Biochemist: The target is a PqqD family protein from an unclassified Rathayibacter: MTTVDPGALDHAVWARSDQLAFVEDDTEAVLLDLLSPFPVPLVLKGTAHAIWRRLEHPSTTVEILAGLADEYGVPREVLEEDVLSFLLQLSTADVVHRLPSR

The starting antibody Fv, numbered sequentially along each chain, is: VH: QVQLQQPGAELVKPGASVKLSCKASGYDYFLDLMNWVKQRPGQGLEWIGNVLMGYGYPNYNEKFKNKATLTVDTSSSTAYMQLSSLTSDDSAFYYCVRTSHMGRFYWGQGTLVTVSA VL: EIVMTQAAPSVPVTPGESVSISCRSSKSVKDIDGNNVLNWFLQRPGQSPQLLIYRASNRASGVPDRFSGSGSETAFTLRTSRVEAEDVGVYYCMQNLQGRWTFGSGTKLELK

Backbone model:
């Protein structure tokens, strides 16, 4: 488990990896790393898929949390630590990237 | 794959309480809402409230906040609704409904609650 | 609270005809992303409600293309062309903005 200061990454911008192809329906996305010599499909379901959908366009942590909080009818503070931890996990897996600051 | 399991019927006495269950399978409940809907025979649909399964965070229709208590057991992926101080007005079908982030709705088959002396 | 109004309690139809069912909300149902969070359900006798349309105009998987939805903000319409016997039942509109639901009172589609 990775411990994250919730406020430290508020303005970090997250984006989907350019190197992934995907298909999706309303319950899952199936991703394929186009640069892998032996690509294995990665399936995003449930929470992972919900977060993936918030990244149709590059988005800040605050924007992702605002969208999820609005969709699920809860304060952002309920979701904040777990959403940040999940974004870092997806970044480690090269599914999403944190974009450089301007 | 999402499946919801509800008991088919409950027979209860006026003034008592009942606790209805809804077990989800194939479900990532971290960001999943479980909703509860009441339908009296021959009548329309009423939203009671929901719970965010991963956190047990409830939202209530104000009409039902003194009638229903929504909880979750995250280890078994089971949502519960307790109805208190039962009267004949509480006799109805009660559905649990999982909401997907794409606007999909997975309905349970409903539990028929009958309040009878 | 957002109140959903379906003015017509029933609509009689002849098989093969087209029909429109209206729904109005007391406030905008547009979410933070600009989507109208308005759904249409069909409840056939003895069954759980079935989703037909989500986000005002998107047809749910497995729903025949004769069903379509339109409208925005506070006024919405469900249309079905070439009505079939299996389309009989009660049609409910429902908003779920911010995870809080309100159903319309329902419009019963009946064969003449």
């Amino acid at each position: 488990m990775t411990t994250v200061d919730p406020g430290a990454l508020d303005h970090a911008v997250w984006a989907r990896s350019d190197q992934l192809a995907f298909v999706e329906d309303d319950t899952e996305a199936v991703l394929l790393d186009l640069l892998s010599p032996f690509p294995v499909p990665l399936v995003l379901k449930g929470t992972a898929h919900a977060i993936w959908r918030r990244l149709e366009h590059p988005s800040t942590t605050v924007e992702i949390l605002a969208g999820l909080a609005d969709e699920y009818g809860v304060p952002r503070e309920v979701l904040e630590e777990d959403v940040l931890s999940f974004l870092l996990q997806l970044s480690t897996a090269d599914v999403v990237h944190r974009l450089p600051s301007r | 794959q999402v499946q919801l399991q509800q008991p088919g019927a409950e027979l209860v006495k006026p003034g008592a309480s009942v606790k209805l269950s809804c077990k989800a399978s194939g479900y990532d409940y971290f960001l999943d809402l479980m909703n509860w809907v009441k339908q009296r025979p021959g009548q329309g649909l009423e939203w009671i409230g929901n719970v965010l399964m991963g956190y047990g965070y409830p939202n209530y229709n104000e009409k039902f906040k003194n009638k229903a208590t929504l909880t979750v057991d995250t280890s078994s992926s089971t949502a519960y609704m307790q109805l208190s101080s039962l009267t004949s007005d509480d006799s109805a079908f009660y559905y649990c409904v999982r909401t997907s982030h794409m606007g999909r709705f997975y309905w349970g088959q409903g539990t028929l609650v009958t309040v009878s002396a | 609270e957002i109140v959903m109004t379906q003015a017509a309690p029933s609509v009689p139809v002849t098989p093969g005809e087209s029909v429109s069912i209206s729904c109005r909300s007391s406030k905008s149902v547009k979410d933070i992303d600009g989507n109208n969070v308005l759904n249409w359900f069909l409840q056939r006798p003895g069954q759980s409600p079935q989703l037909l349309i989500y986000r005002a105009s998107n047809r749910a998987s497995g729903v025949p293309d004769r069903f379509s939805g339109s409208g925005s903000e506070t006024a919405f319409t469900l249309r079905t062309s070439r009505v079939e016997a299996e389309d009989v039942g009660v049609y409910y509109c429902m908003q779920n903005l911010q995870g809080r639901w309100t159903f319309g009172s329902g419009t019963k589609l009946e064969l003449k």

Structural biologist: All the structures and changes in binding discussed here are computed, not measured.

Biochemist: What happens with heavy-chain L31S and Y55H together?

Structural biologist: Predicted affinity is essentially unchanged, so the starting design stays. In CDR-H1, Ser31 gives up leucine's contacts with target Leu68 and Leu79 but hydrogen-bonds through its backbone to target Tyr72. In CDR-H2, His55 trades tyrosine's hydrogen bond to target Asp82 for one to the Val78 backbone. Heavy-chain Asp28 also lets go of target Thr47. The new bonds may offset these losses.

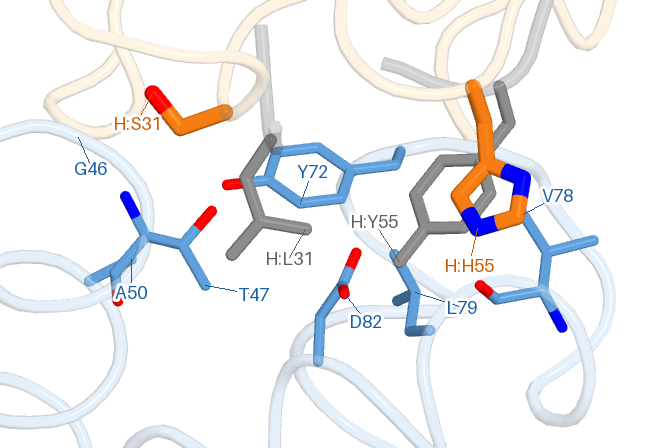
Heavy-chain L31S and Y55H near target Thr47, Tyr72, Val78 and Asp82, with old side chains gray, new ones orange and target residues blue. Each close-up shows one of several predicted models, with close polar atoms joined by dashes; the text goes by what most predictions agree on, which may be fewer bonds.

Biochemist: And heavy-chain L52V with H101D?

Structural biologist: The pair is predicted to bind far worse, with no reliable pose, and is dropped. Leu52 in CDR-H2 rested on target Val74, while His101 in CDR-H3 hydrogen-bonded to target His49 and lay against Ala50 and Arg53. Both replacements are shorter and may not reach their partners, but either could be responsible.

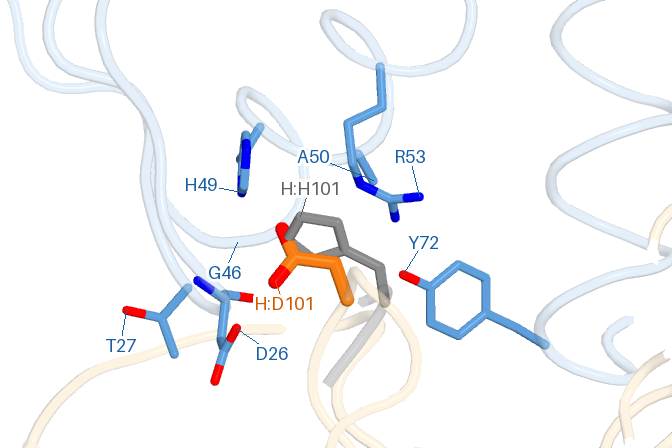
Heavy-chain H101D near target His49, Ala50 and Arg53.

Biochemist: What about heavy-chain T99S with light-chain G99A?

Structural biologist: The modelled interface improves, making this the best design so far. Light-chain Gly99 in CDR-L3 only grazed target Asp70 and Glu71, whereas alanine's methyl group sits against Tyr72. Heavy-chain position 99 has no stable target contact either way. The added nonpolar contact is a plausible cause, though the swaps are not separated.

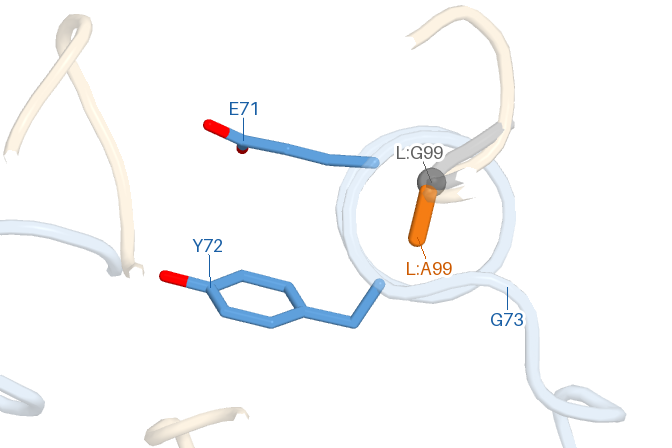
Light-chain G99A near target Glu71, Tyr72 and Gly73.

Biochemist: How does that design take heavy-chain L31K and light-chain Y54F?

Structural biologist: Predicted affinity falls sharply, and neither swap is kept. Leu31 lay among target Thr47, Leu68, Tyr72 and Leu79, a largely nonpolar setting where burying a charge could be costly. The framework residue Tyr54 merely brushed target Asp26. That makes lysine the likelier cause, but no dependable pose emerges to check it.

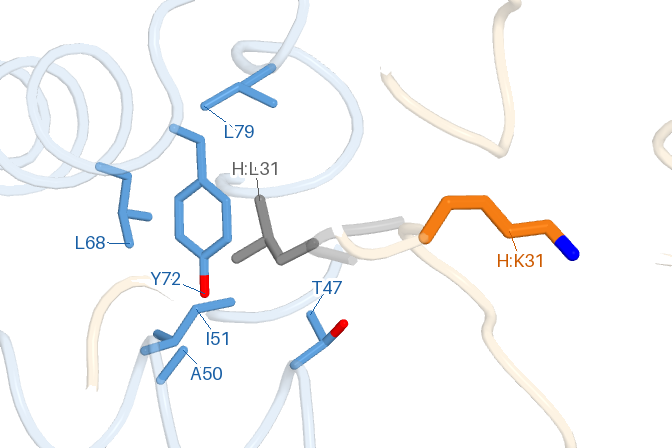
Heavy-chain L31K laid onto the earlier design's pose, near target Thr47, Leu68, Tyr72 and Leu79.

Biochemist: Suppose the swaps are heavy-chain L31F and light-chain D33Y.

Structural biologist: That variant is far inferior by the score and is set aside. Phe31 retains leucine's partners and adds target Ala50, but neighboring heavy-chain Phe30 loses contacts with target Thr47 and Asp82. In CDR-L1, Tyr33 replaces aspartate's salt bridge to target Arg54 with a hydrogen bond and packing. Crowding by the phenyl ring or the lost charge pair could outweigh the added contacts.

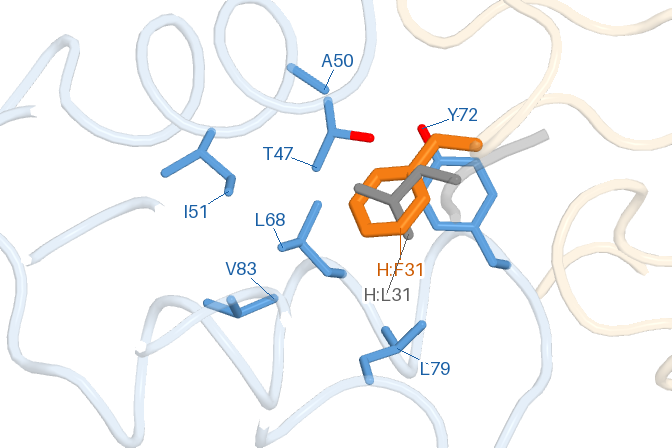
Heavy-chain L31F near target Thr47, Ala50, Leu68, Tyr72 and Leu79.

Biochemist: What do heavy-chain F30S and light-chain A99F do?

Structural biologist: The modelled interface deteriorates badly, so both are discarded. No trustworthy pose is found. Phe30 covered target Thr47, Asp82 and Val83, a surface serine is probably too small to span. Phenylalanine, meanwhile, may not fit where Ala99 met target Tyr72.

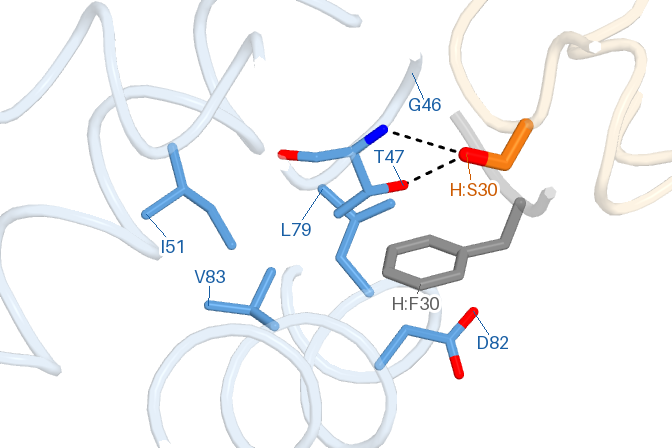
Heavy-chain F30S near target Thr47, Asp82 and Val83.

Biochemist: And heavy-chain L33H by itself?

Structural biologist: It is predicted to bind better and becomes the best design so far. Leu33 in CDR-H1 simply leaned on target Tyr72. Histidine keeps that contact and, having ring nitrogens, adds a hydrogen bond to the Tyr72 backbone. The pose also shifts: on the heavy chain, Leu52 reaches target Tyr72 and Tyr55 bonds to target Thr47, which Tyr29 and Phe30 leave. The gain belongs to this swap, though it may come from both the new bond and the repositioning.

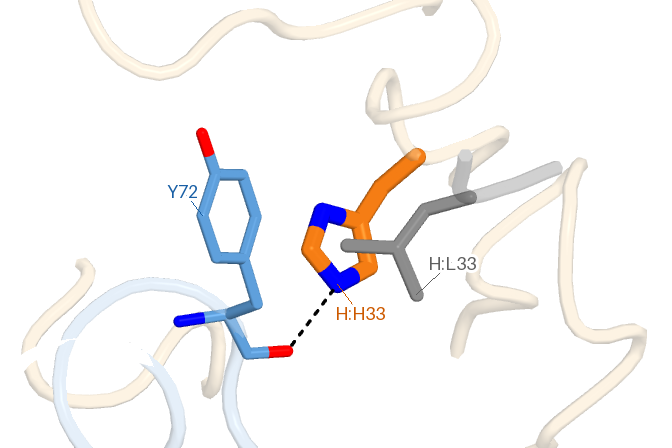
Heavy-chain L33H beside target Tyr72.

Biochemist: What follows from heavy-chain R104S?

Structural biologist: The two designs are about level by the score, and arginine stays. Arg104 in CDR-H3 formed a salt bridge with target Asp26, while serine makes no lasting contact. That bridge seems to contribute little, perhaps because water competes well for both charges.

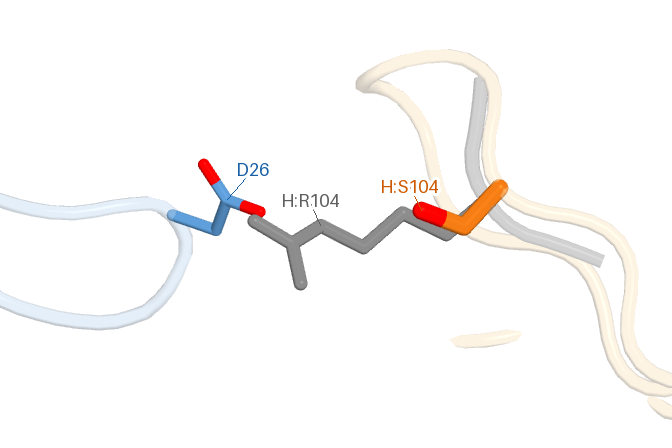
Heavy-chain R104S beside target Asp26.

Biochemist: How do heavy-chain L52F and light-chain Q98H fare?

Structural biologist: Predicted affinity falls steeply, and the pair is rejected. Leu52 fitted against target Tyr72 and Val74, and Gln98 in CDR-L3 hydrogen-bonded to target Asp70. Rigid rings might disturb either arrangement, but without a credible pose I cannot say which.

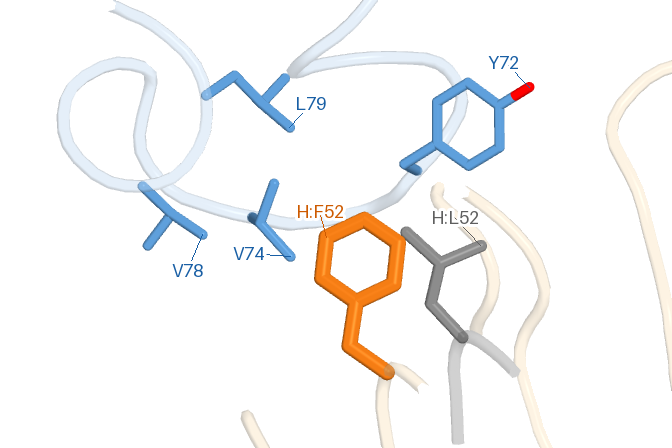
Heavy-chain L52F near target Tyr72 and Val74.

Biochemist: What about heavy-chain Y55L with light-chain Q98K?

Structural biologist: This design is predicted to bind much worse and is not kept. Tyr55 hydrogen-bonded to target Thr47 and Asp82 and lay across Val78 and Leu79. Leucine makes neither bond and hardly reaches that helix, and heavy-chain Leu52 loses target Tyr72 and Val74 too. Lys98 does gain a salt bridge to target Asp70, so the loosened CDR-H2 looks the more probable cause.

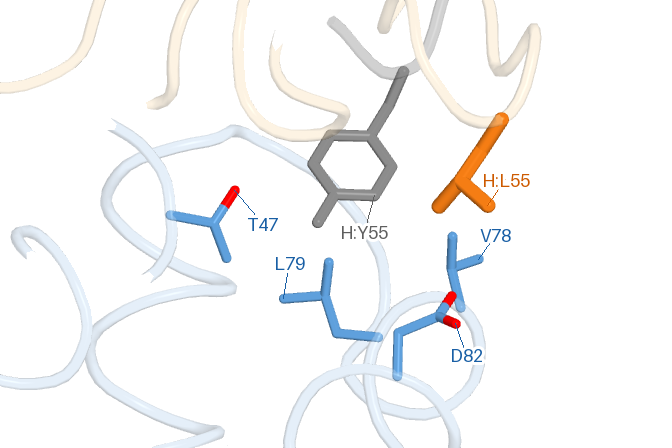
Heavy-chain Y55L near target Thr47, Val78, Leu79 and Asp82.

Biochemist: And heavy-chain Y55N with H101E?

Structural biologist: The result is far inferior by the score, lacks a convincing pose and goes no further. Asparagine is polar but offers little of tyrosine's reach or surface. His101, in the best design so far, bonds to the backbone of target Asp26 and touches Arg53, Glu71 and Tyr72. Glutamate there could be repelled by the acidic neighbors, despite the arginine.

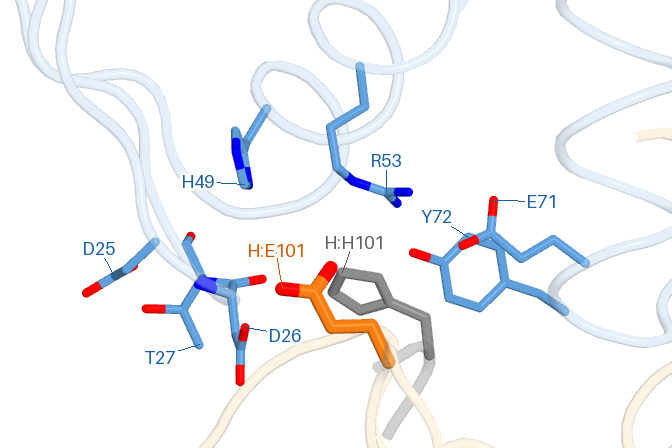
Heavy-chain H101E laid onto the earlier design's pose, near target Asp26, Arg53, Glu71 and Tyr72.

Biochemist: What comes of heavy-chain Y27P and S100R?

Structural biologist: Predicted affinity rises, and both join the best design so far. Ser100 in CDR-H3 had no consistent partner, but arginine reaches target Asp26 and Thr27 and forms a salt bridge with the aspartate. Pro27 gives up tyrosine's contact with target Thr27. Nearby, heavy-chain Tyr29 gains a hydrogen bond to target His49, while heavy-chain His101 leaves target Glu71 and Tyr72. Arginine's contacts may explain the gain, but proline could also help by stiffening CDR-H1.

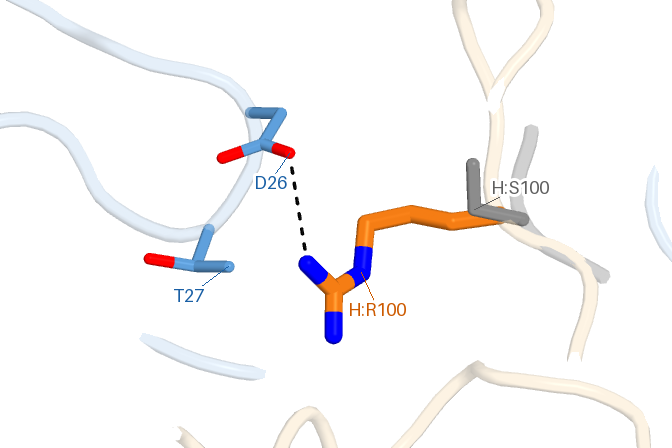
Heavy-chain S100R near target Asp26 and Thr27.

Biochemist: What does light-chain Q98R do alone?

Structural biologist: Predicted binding holds steady, so glutamine remains. Arginine still lies against target Asp70 and turns the hydrogen bond into a salt bridge. A neutral partner apparently serves this aspartate about as well as a charged one.

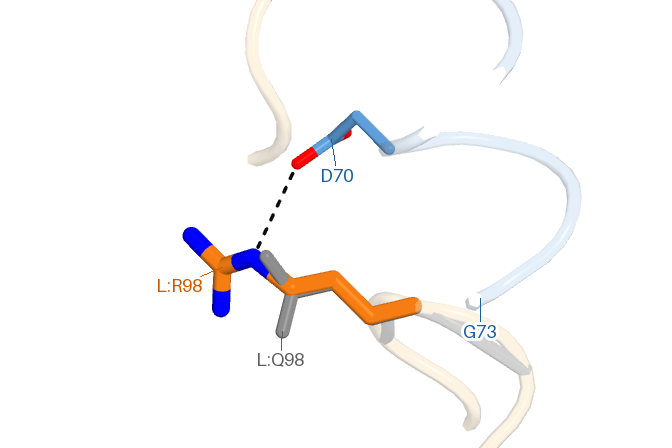
Light-chain Q98R near target Asp70 and Gly73.

Biochemist: And heavy-chain Y55F with light-chain D33Y?

Structural biologist: The modelled interface deteriorates greatly, and the pair is dropped. Phe55 still covers target Val78 and Leu79 but has no hydroxyl for Thr47 and Asp82. Tyr33 again forfeits the salt bridge to target Arg54, and heavy-chain Tyr29 loses its bond to target His49. Both variants with D33Y suffer large predicted losses, which suggests the charge matters, although each carries another swap.

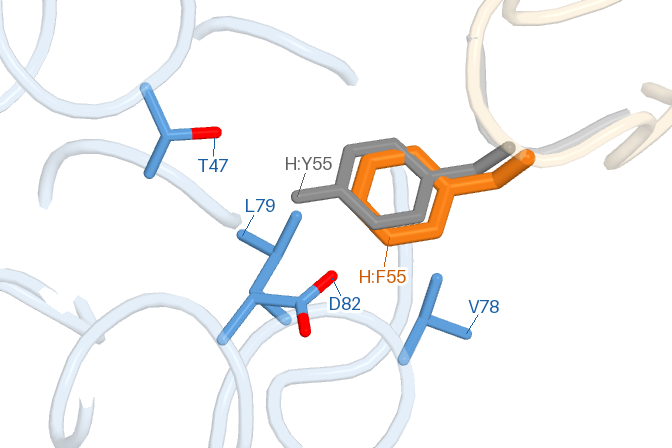
Heavy-chain Y55F near target Thr47, Val78, Leu79 and Asp82.

Biochemist: How about heavy-chain L52K?

Structural biologist: It is predicted to bind far worse, so leucine stays. No reliable pose survives, and here a single swap is responsible. Leu52 sat against target Tyr72 and Val74, nonpolar surfaces with no opposite charge for lysine. Taken with the valine and phenylalanine variants, which had companion swaps, this suggests a site that wants both leucine's size and its hydrophobicity.

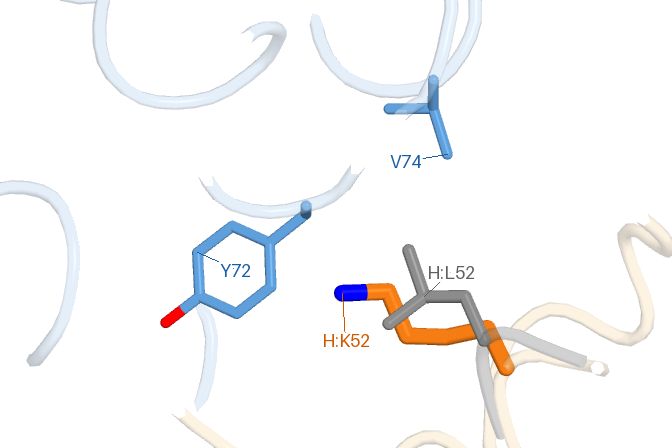
Heavy-chain L52K laid onto the earlier design's pose, near target Tyr72 and Val74.

Biochemist: What happens with heavy-chain Y29S and L31M?

Structural biologist: Predicted affinity scarcely moves, and the swaps are not adopted. Ser29 keeps contact with target Thr27 but loses Gly46 and the hydrogen bond to His49. Flexible Met31 retains leucine's contacts with target Gly46 and Tyr72 and adds Thr47 and Ala50. The effects may cancel, or both may be small.

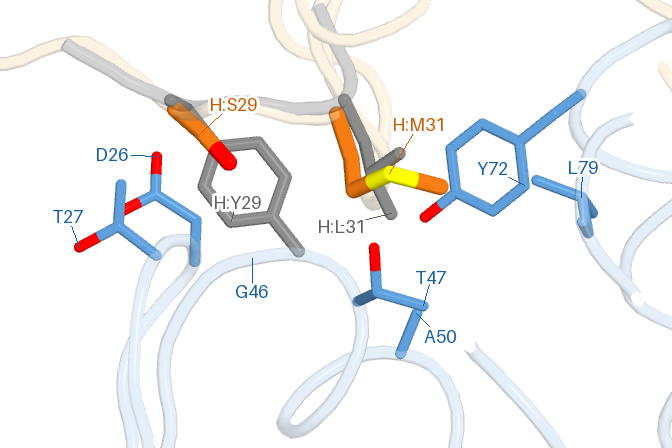
Heavy-chain L31M and Y29S near target Thr27, Gly46, Thr47, Ala50 and Tyr72.

Biochemist: And heavy-chain R100N with light-chain D31E?

Structural biologist: They are far inferior by the score, yield no dependable pose and are discarded. Asparagine cannot reproduce Arg100's salt bridge with target Asp26. Light-chain Asp31 in CDR-L1 already sits near the like charge of target Asp70, and the longer glutamate may worsen that repulsion. Earlier designs docked with serine at heavy-chain 100, so losing arginine may not be the whole explanation.

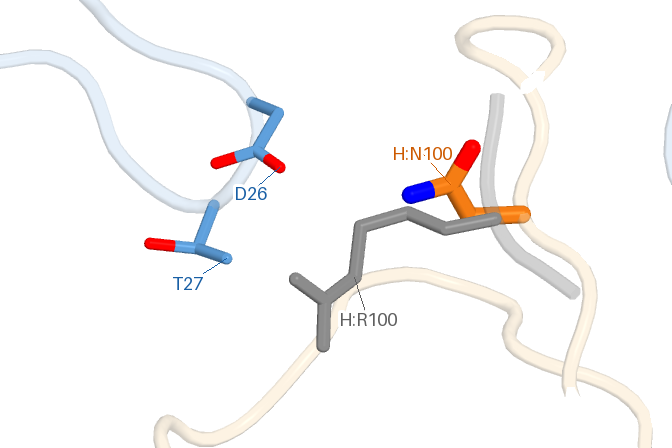
Heavy-chain R100N laid onto the earlier design's pose, near target Asp26 and Thr27.

Biochemist: What about heavy-chain N59A?

Structural biologist: Predicted binding is much the same, and asparagine is retained. Asn59 in CDR-H2 hydrogen-bonded to the backbone of target Gly73, in a loop, while alanine has no persistent contact. That bond appears dispensable.

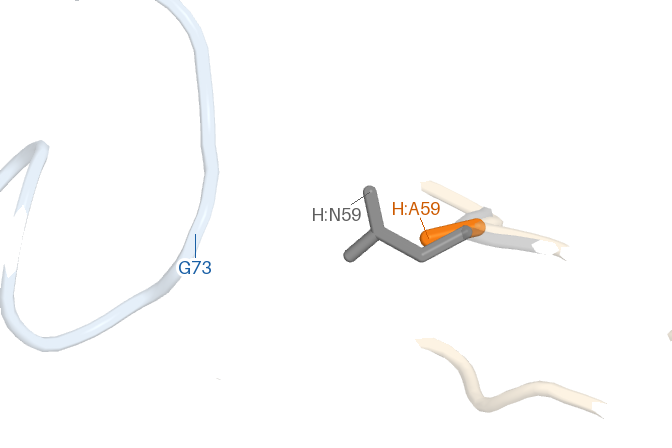
Heavy-chain N59A beside target Gly73.

Biochemist: Which design is best overall?

Structural biologist: The one carrying heavy-chain Y27P, L33H, T99S and S100R with light-chain G99A. It is predicted to bind far better than the start, with a confidently modelled interface.

Its sequence is: VH: QVQLQQPGAELVKPGASVKLSCKASGPDYFLDHMNWVKQRPGQGLEWIGNVLMGYGYPNYNEKFKNKATLTVDTSSSTAYMQLSSLTSDDSAFYYCVRSRHMGRFYWGQGTLVTVSA VL: EIVMTQAAPSVPVTPGESVSISCRSSKSVKDIDGNNVLNWFLQRPGQSPQLLIYRASNRASGVPDRFSGSGSETAFTLRTSRVEAEDVGVYYCMQNLQARWTFGSGTKLELK

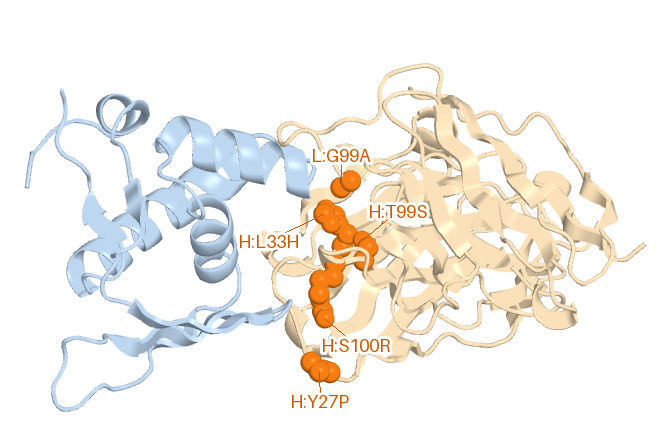
The whole final complex, with the target pale blue, the binder pale orange and side chains that differ from the start as orange spheres.

Biochemist: So what does this target want from a binder?

Structural biologist: The predictions favor a close fit around target Tyr72 and Val74: histidine at heavy-chain 33 to bond to the Tyr72 backbone, and leucine rather than a charge at heavy-chain 52. Those two preferences rest on single swaps.

The other preferences come from paired swaps and are less certain. Heavy-chain 55 suits a ring that can also hydrogen-bond, with tyrosine spanning target Thr47, Val78, Leu79 and Asp82. Light-chain 99 suits a small alanine. Arginine at heavy-chain 100 complements target Asp26, and aspartate at light-chain 33 complements target Arg54. Heavy-chain 31 appears to tolerate leucine, methionine or serine, but lysine and phenylalanine are best avoided. So are acids at heavy-chain 101, serine at heavy-chain 30 and glutamate at light-chain 31, near target Asp70.

Not every polar contact counts: removing those of heavy-chain Arg104 or Asn59, or giving light-chain 98 an arginine, leaves predicted affinity about where it was.